# Shaping a nanobody against MAM domain-containing protein 2-like

The target is MAM domain-containing protein 2-like isoform X1, from Amniota.

Target sequence: MYIEASNMIYGQKAQLISRLLRKTFGHQCLIFFYHMYGSGTGLLNVYLKKHGAKKETLIWRRRGEQSISWLRGLIEYTCDKSHQIIFEAMRGISIRSDIAIDDISFQRGPCKEMEETTLQSSGYSADFNEIEY

Starting nanobody, numbered sequentially rather than by an antibody scheme: EVQLAESGGGLVEPGGSLRLSCAASGRTFSSYSMGWGRQAPGKQRELVATINRDGRTSYVDSVKGRFTISRDNAKNTVYLQMNSLKPEDTAVYYCNAKRLSFFPKPEESWGQGTQVTVSS

The two are predicted to dock like this:
């Protein structure tokens, strides 16, 4: 009987990468909603990659089960160059767990000014392509 | 996967109203962006109303002010209230569910459709 280790290797990753964004003018708030639920849920990372840089910078991370409900993610950042935002999910050990995002948007200013006032979005943001595996 | 079943279509006179329902089963309904599309004979299917998981709505101009999408997460149901119906609204109406998900992969599902006919 074959002894397999497939329950140890669900490190598949997927990325959602923005188009090239202009440098910020002061603070910028990246707003999104995410769902990470189920035992064995992996990682959700957000990176900032300056244009021309060799490596991206991790600016936000959540690991494992977060909530049965959708949660709002807020990232206040600055960037003095053109850049891309990269959402990266790394699959955990359970195929039944979820890693999902929705309603991605950017607003100028600090995230503190982001009240419960509605952000209009459906599905993918216009600034993002399809998920790459 | 999510399975979608539409109901509530029928024949109605111009100016009339109909309410469509879509029952969803399978994965957690509350994590989907829901919508209604329609396809008239000889035309491509078009999405006419959407409602995301937290209740924000969007409409195409041709139905804005006349159609209202809503959802009931406790009943796993999405609705389309259609008022002031016009002959141009005649189409098969399809329920839509869409999820931007890394794992599992992104999914879009459509129901079987329900016929709406607006005619004198």
């Amino acid at each position: 009987m074959y002894i397999e280790a497939s329950n140890m290797i669900y490190g598949q990753k997927a990325q959602l990468i923005s188009r090239l964004l202009r440098k910020t003018f002061g603070h910028q708030c990246l707003i999104f909603f995410y769902h990470m639920y189920g035992s064995g849920t992996g990682l959700l990372n957000v990176y900032l990659k300056k244009h021309g840089a060799k490596k991206e910078t991790l600016i936000w991370r959540r690991r494992g089960e977060q909530s049965i409900s959708w949660l709002r993610g807020l990232i206040e950042y600055t960037c003095d160059k053109s850049h891309q935002i990269i959402f990266e999910a790394m699959r955990g050990i359970s195929i039944r767990s979820d890693i999902a995002i929705d309603d991605i948007s950017f607003q100028r200013g600090p995230c503190k000014e982001m009240e419960e006032t509605t952000l209009q979005s459906s599905g993918y943001s216009a600034d993002f392509n399809e998920i790459e595996y | 996967e999510v399975q979608l079943a539409e109901s509530g279509g029928g024949l109605v006179e111009p100016g009339g109203s109909l309410r469509l329902s879509c029952a969803a089963s399978g994965r957690t309904f509350s994590s989907y962006s829901m919508g209604w599309g329609r396809q008239a004979p000889g035309k491509q299917r078009e999405l006419v109303a959407t409602i995301n998981r937290d209740g924000r709505t969007s409409y195409v101009d041709s139905v804005k002010g006349r159609f209202t999408i809503s959802r009931d997460n406790a009943k796993n149901t999405v609705y389309l209230q259609m008022n002031s119906l016009k002959p141009e609204d005649t189409a098969v109406y399809y329920c839509n569910a869409k999820r931007l998900s890394f794992f599992p992969k992104p999914e879009e599902s459509w129901g079987q459709g329900t016929q709406v006919t607006v005619s004198s």

All structures, and the direction of every shift in binding, are computed predictions that have not been checked by measurement.

## The CDR3 loop

What does F103N/P106G do to the starting binder?

Predicted affinity falls, and the starting design remains the baseline. In the binder's CDR3, Phe103 rests against target Gln12, Lys13, Ala14, Ala89, Arg91 and Tyr133, while Pro106 meets target Ile131 and Tyr133. The variant cannot be placed reliably. Losing a broad ring and loosening the loop with glycine could each contribute.

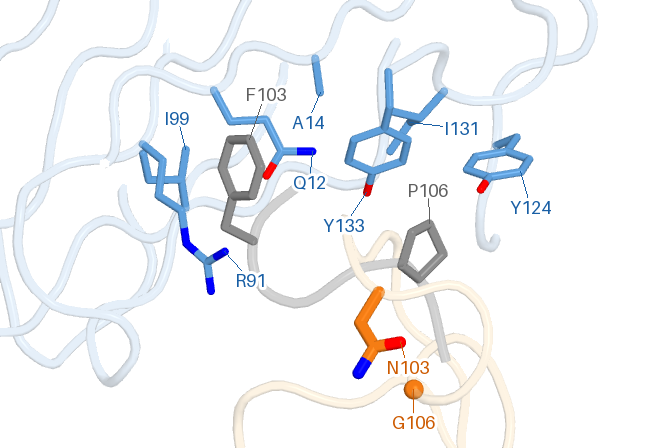
F103N/P106G laid onto the earlier pose near target Ala14, Arg91 and Tyr133, with old side chains gray, new ones orange and target residues blue. Here and below, any dashes link polar atoms that lie close in one sampled model; the discussion ignores those that don't recur across predictions.

How does the charged pair F103R/K105E fare?

It ranks lower and is dropped. The binder gives up the Phe103 ring along with Lys105, which lies against target Tyr133. No dependable pose emerges, so it is only an inference that arginine fits the ring's partly nonpolar site poorly.

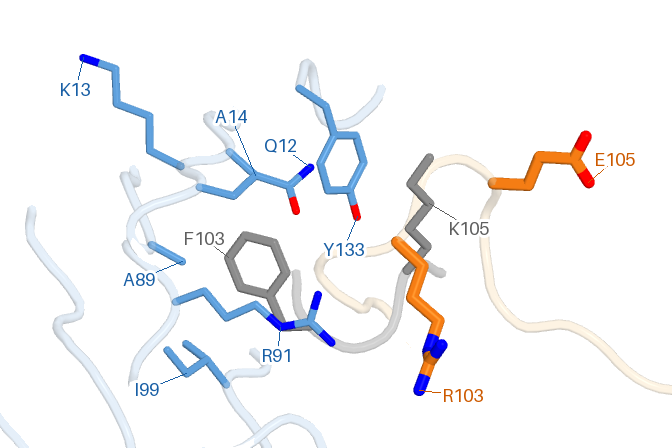
F103R/K105E laid onto the earlier pose, with target Lys13, Arg91 and Tyr133.

What follows from F102G/F103M?

The variant is predicted to bind worse, and its position is uncertain. Binder Phe102 ordinarily sits in a hydrophobic patch that includes target Ala14, Leu16, Phe87, Ala89, Ile99, Ile101 and Ile131. Glycine would leave that patch uncovered, and flexible methionine may be a poor substitute for the neighboring ring. Both phenylalanines stay.

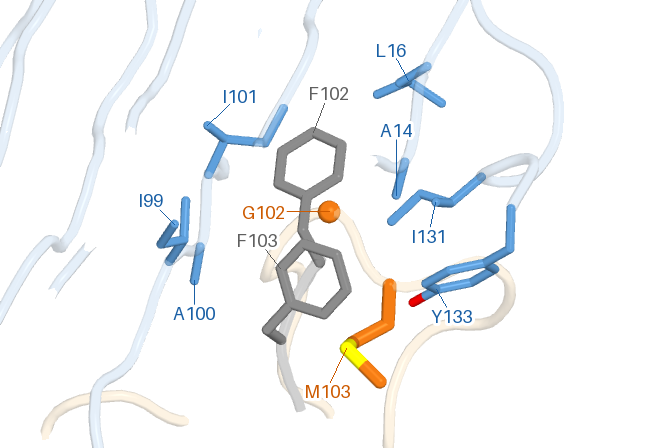
F102G/F103M laid onto the earlier pose, with target Leu16, Ile99 and Ile101.

## CDR1, CDR2 and the target's aspartates

What is the effect of S31L/D54G?

Predicted affinity rises, and both changes enter the baseline. In CDR1, Ser31 lies against target Trp70, whereas Leu31 only grazes target Asp98. In CDR2, Asp54 sits near the like charge of target Asp103, while Gly54 just brushes target Trp70. With so little new contact, relief of repulsion is a plausible cause, though neither change is tested alone.

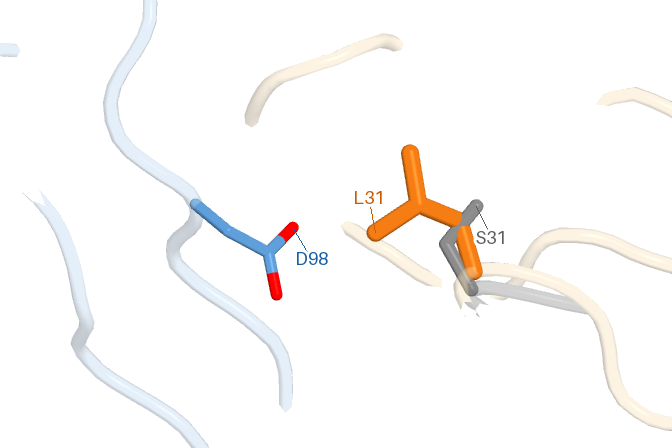
S31L near target Asp98, with the old binder laid onto the new pose.

How does this baseline respond to N52F?

The change is predicted to be damaging and is not kept. Binder Asn52, in CDR2, hydrogen bonds to target Asp102 and Asp103. Phenylalanine leans on Asp103 but cannot supply those bonds, which probably leaves the acidic pair less well satisfied.

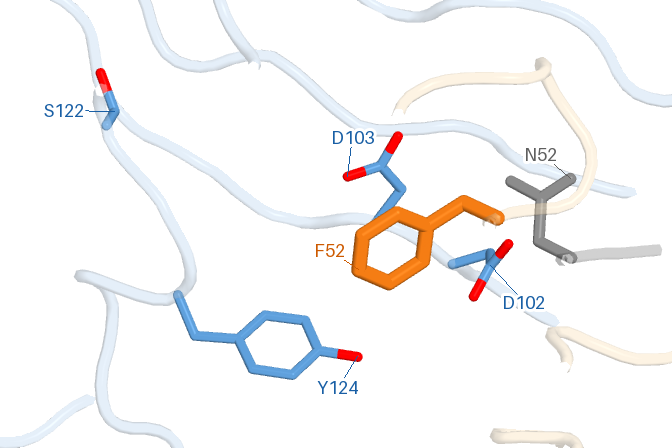
N52F with target Asp102, Asp103, Ser122 and Tyr124.

What happens with S33A/S101M?

Predicted affinity falls sharply, so both serines remain. Binder Ser33, in CDR1, makes glancing contact with target Asp102, and Ser101, in CDR3, sits against target Ala100. The variant has no trustworthy placement. Methionine may crowd the loop, but these modest contacts do not explain so large a loss.

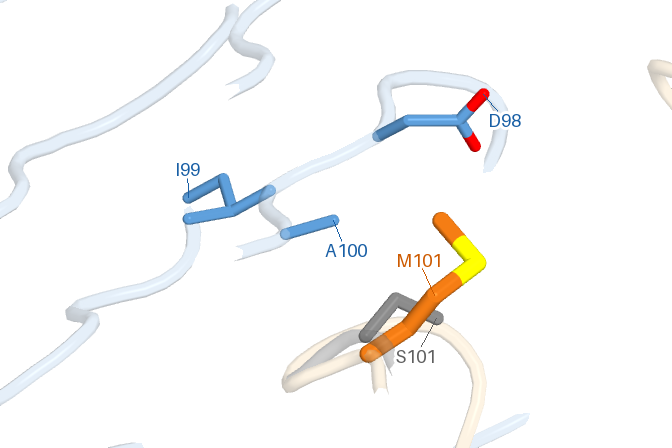
S101M with target Asp98, Ile99 and Ala100.

## The loops facing target Arg91, Tyr133 and Trp70

What does adding a hydroxyl through F103Y do?

The design ranks lower, leaving the baseline as it is. Binder Tyr103 preserves the backbone hydrogen bond to target Ile99 and still meets Ala14, Ala89, Arg91 and Tyr133, but loses target Gln12 and Lys13. Accommodating the hydroxyl may nudge the ring away from that edge of the site.

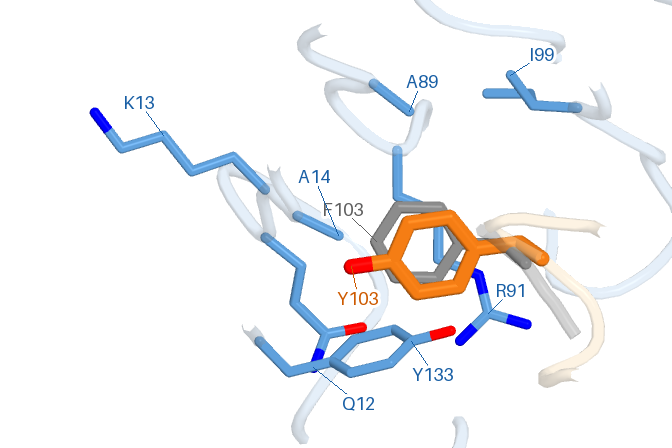
F103Y with target Gln12, Lys13, Ala89 and Arg91.

And what about R53V/F103Y together?

This pair is predicted to bind better and becomes the baseline. Binder Arg53 hydrogen bonds to target His35, touches Trp70 and forms a salt bridge with Asp98. Val53 instead nestles against target Phe33, Trp70 and Asp102, bonding to Asp102 through its backbone, while binder Arg99 picks up a bond to His35.

Binder Tyr103 now covers only target Ala89 and Arg91, keeping its backbone bond, and binder Pro106 leaves target Tyr133. Since F103Y alone ranks lower, R53V makes the difference here, perhaps because a compact nonpolar side chain suits the target's aromatic pair.

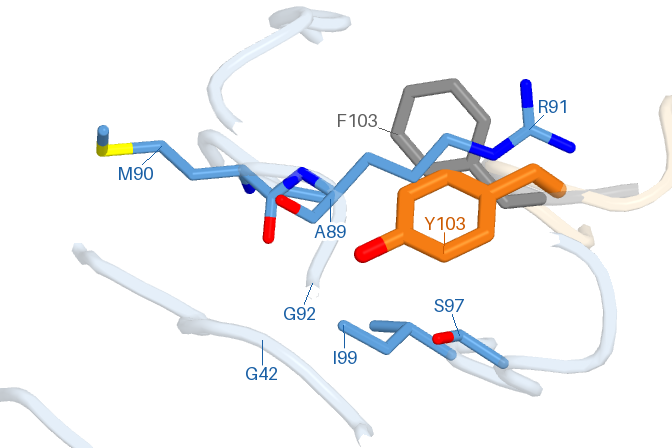
F103Y with target Ala89, Met90, Arg91 and Ile99.

Where does K105Y leave the design?

It is predicted to be tolerated, ranking about level, and is not adopted. Binder Lys105 rests on target Tyr133, which the new tyrosine hardly reaches, while binder Arg56 gains a hydrogen bond to target Ser125. These differences may be minor or may cancel.

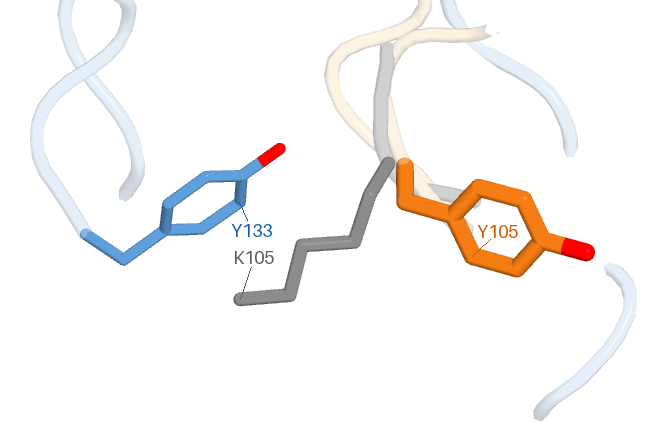
K105Y beside target Tyr133.

What comes of L31T/Y103F?

Predicted affinity falls, and the baseline stands. Binder Leu31 by now lies against target His35, whereas Thr31 only skims Trp70, and binder Ser30 loses its backbone hydrogen bond to that tryptophan. Phe103 regains broad contact, including target Gln12, Lys13, Ala14 and Tyr133. The CDR1 losses may outweigh that recovery, but the trial does not separate the changes.

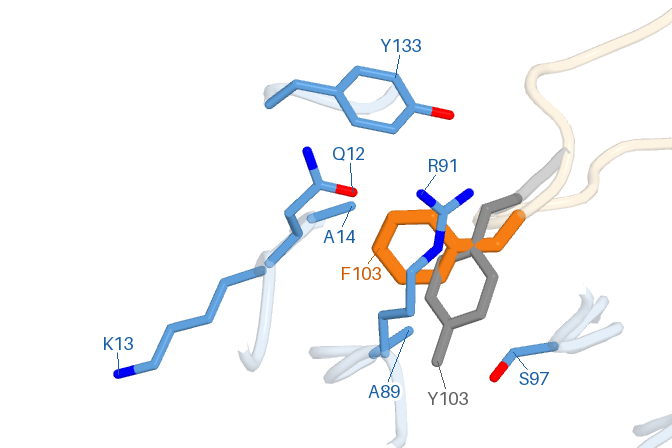
Y103F with target Gln12, Lys13, Ala14 and Tyr133.

## Around target Ile101 and its acidic neighbors

How does the binder take V53T/F102Y?

It is predicted to bind far worse, with no reliable pose, and neither change is kept. Each puts a hydroxyl in largely nonpolar surroundings: binder Val53 faces target Phe33 and Trp70, and binder Phe102 occupies the patch around target Leu16, Phe87 and Ile101. Burying a hydroxyl without a partner is costly, and either site could be responsible.

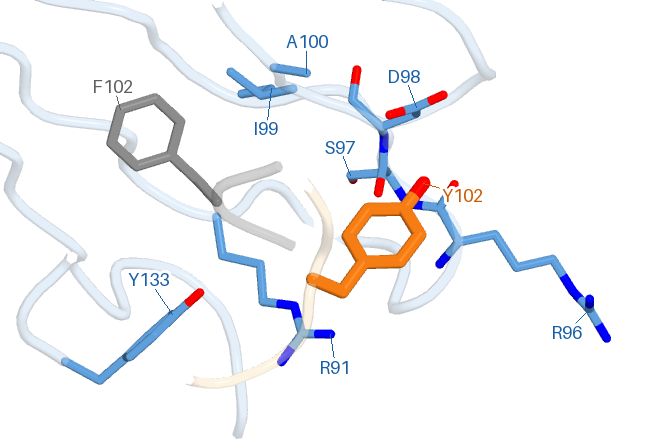
F102Y laid onto the earlier pose, with target Arg91, Asp98, Ile99 and Tyr133.

What does L100F bring to CDR3?

It ranks lower, so leucine stays. Binder Leu100 pairs its backbone with target Ile101 and touches both Ile101 and Ile131. Phe100 retains all this and reaches target Leu16, while binder Ser101 gains contact with target Ala100. The contacts do not account for the decline.

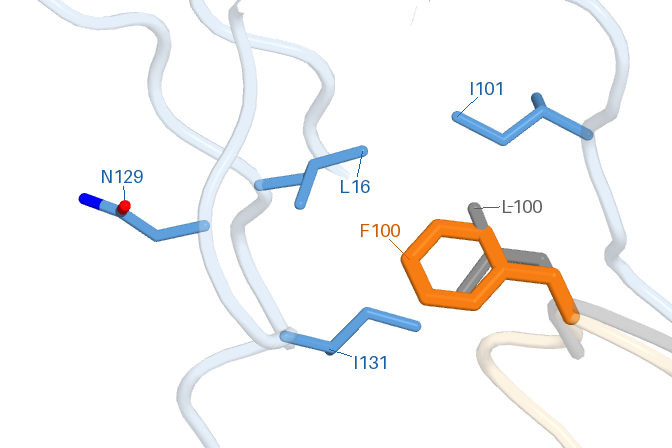
L100F with target Leu16, Ile101, Asn129 and Ile131.

What is the result of R99S/L100I?

The pair is predicted to be severely damaging and is discarded. Binder Arg99 forms a salt bridge with target Asp98 and a hydrogen bond with His35, and serine has neither its charge nor its reach. Isoleucine branches close to the backbone and might disturb the pairing with target Ile101. The variant's pose is too uncertain to confirm either idea.

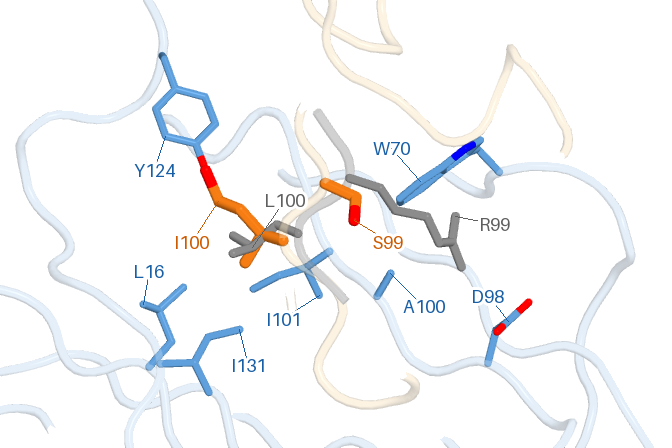
R99S/L100I with target Trp70, Asp98, Ile101 and Ile131.

How does N52F fare on the present baseline?

It is predicted to be advantageous and is carried forward. Binder Asn52 now hydrogen bonds only to target Asp103, and Phe52 lies across both Asp102 and Asp103. Elsewhere, binder Tyr103 gains a bond to the backbone of target Ala89, and binder Ser101 settles against target Asp98. Against that, binder Glu107 nears the like charge of Asp98, and binder Phe102 leaves target Gln15.

The same change ranks lower before R53V/F103Y. One reading is that, with the binder's Val53 backbone now bonding to target Asp102, asparagine has become cheaper to replace.

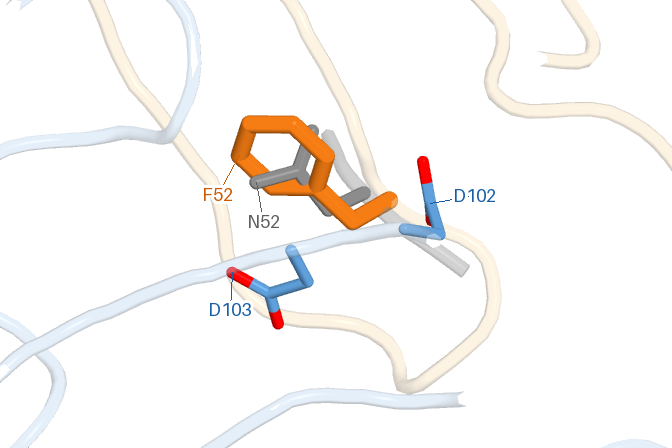
N52F beside target Asp102 and Asp103.

## The CDR3 tip and target Asp98

What happens under S30W/F102V?

Predicted affinity falls and the baseline holds. Binder Trp30 keeps serine's backbone bond to target Trp70 and adds contact with Ile68 and Trp70. The pose shifts, however: binder Val102 meets target Gln15 and Glu88 but loses Phe87, Ile131 and the bond to Tyr133, and binder Leu100 also leaves Ile131. Valine may be too small for the patch, although the tryptophan could share the blame.

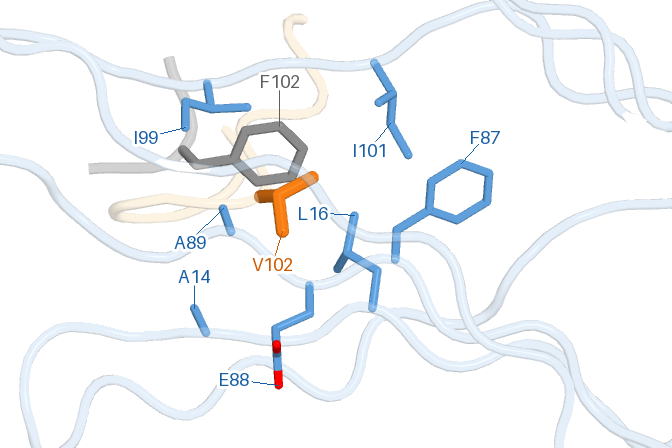
F102V with target Leu16, Phe87, Glu88 and Ile101.

How does F52N/P104E compare?

It ranks far lower and is set aside. Binder Asn52 recovers its bond to target Asp103 but lacks the ring's contact with Asp102. Binder Pro104 only brushes target Arg91 and Tyr133, whereas Glu104 presses against Asp98, making a backbone hydrogen bond but bringing like charges together. Binder Arg99 loses its salt bridge to that aspartate. Repulsion and a looser loop probably add to the cost of undoing N52F.

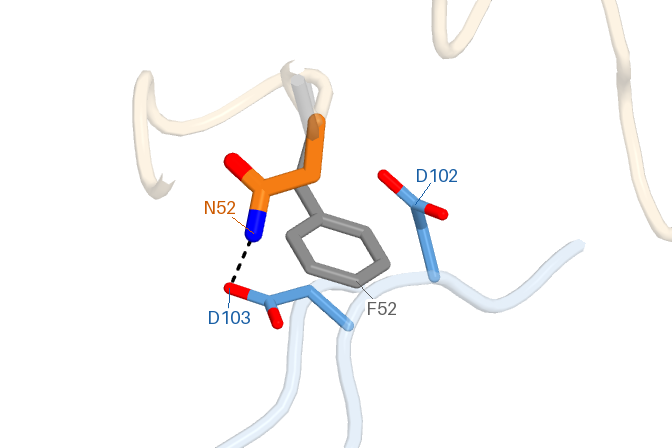
F52N beside target Asp102 and Asp103.

What does Y103R do by itself?

The variant is predicted to bind worse, so tyrosine stays. In this baseline, binder Tyr103 hydrogen bonds to the target backbone at Gln12, Lys13, Ala14 and Ala89, and lies against Arg91 and Tyr133. Arg103 instead makes a salt bridge with target Asp98 and a backbone bond to Tyr133. Binder Ser101 loses its hold on Asp98, and binder Phe102 its backbone pairing with target Ile99. The new salt bridge apparently cannot repay these losses.

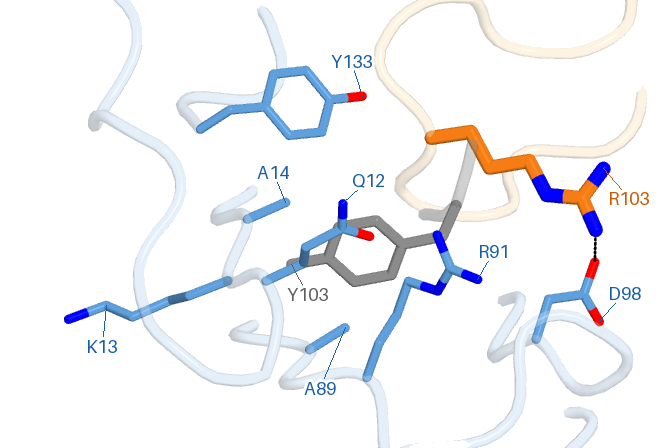
Y103R with target Gln12, Ala89, Asp98 and Tyr133.

What is the effect of S101Y/F102N?

Predicted affinity falls steeply, and neither change is retained. The pose shifts and the two binder positions roughly trade roles. Tyr101 abandons serine's bond to target Asp98 for Leu16, Ile101 and Ile104, while Asn102 leaves the hydrophobic patch and bonds to Asp98. Binder Arg99 loses its bond to target His35. A ring placed one position earlier seems unable to stand in for binder Phe102.

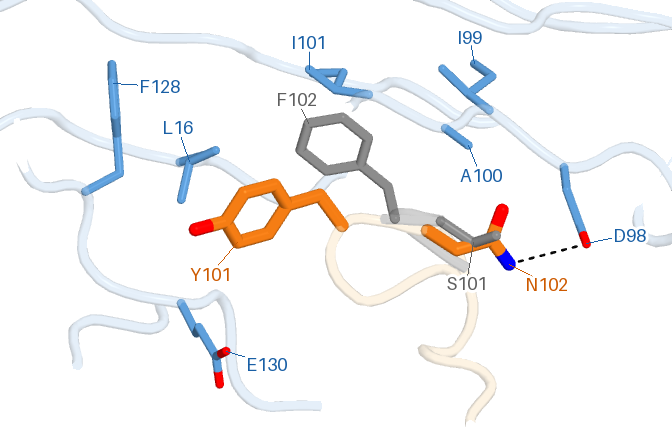
S101Y/F102N with target Leu16, Asp98, Ala100 and Ile101.

## The whole interface

Which design ranks highest overall?

It carries S31L/N52F/R53V/D54G/F103Y and is predicted to bind far better than the start, with a confidently modelled interface.

Its sequence: EVQLAESGGGLVEPGGSLRLSCAASGRTFSLYSMGWGRQAPGKQRELVATIFVGGRTSYVDSVKGRFTISRDNAKNTVYLQMNSLKPEDTAVYYCNAKRLSFYPKPEESWGQGTQVTVSS

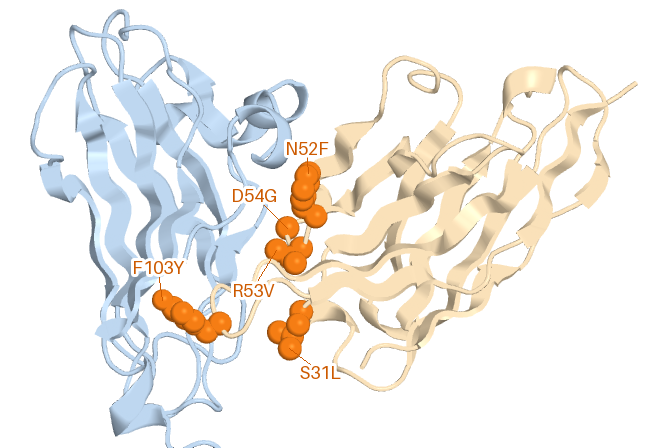
The whole final complex, with the target pale blue, the binder pale orange and side chains that differ from the start as orange spheres.

What does this target want from a binder?

The predictions favor a CDR3 that pairs its backbone with target Ile99 and Ile101 and presents adjacent rings. Binder Phe102 fills the hydrophobic patch, and every variant replacing it ranks lower, though always alongside another change. Position 103 favors an aromatic side chain, with tyrosine bonding to the target backbone in the best design despite ranking below phenylalanine when introduced alone. Nearby, the favored binder has leucine at 100, a small serine at 101 and a positive Arg99 facing target Asp98.

In CDR1 and CDR2, the predictions favor nonpolar Leu31 against target His35, compact Val53 against target Phe33 and Trp70, and an uncharged Gly54, with binder Arg56 forming a salt bridge to target Asp103. Binder Phe52 is favored only once R53V/F103Y is present.

They weigh against acidic side chains near target Asp98 or Asp103, small or polar replacements for binder Phe102, arginine at binder position 103, and extra bulk at binder positions 100 and 101, even where it adds contacts.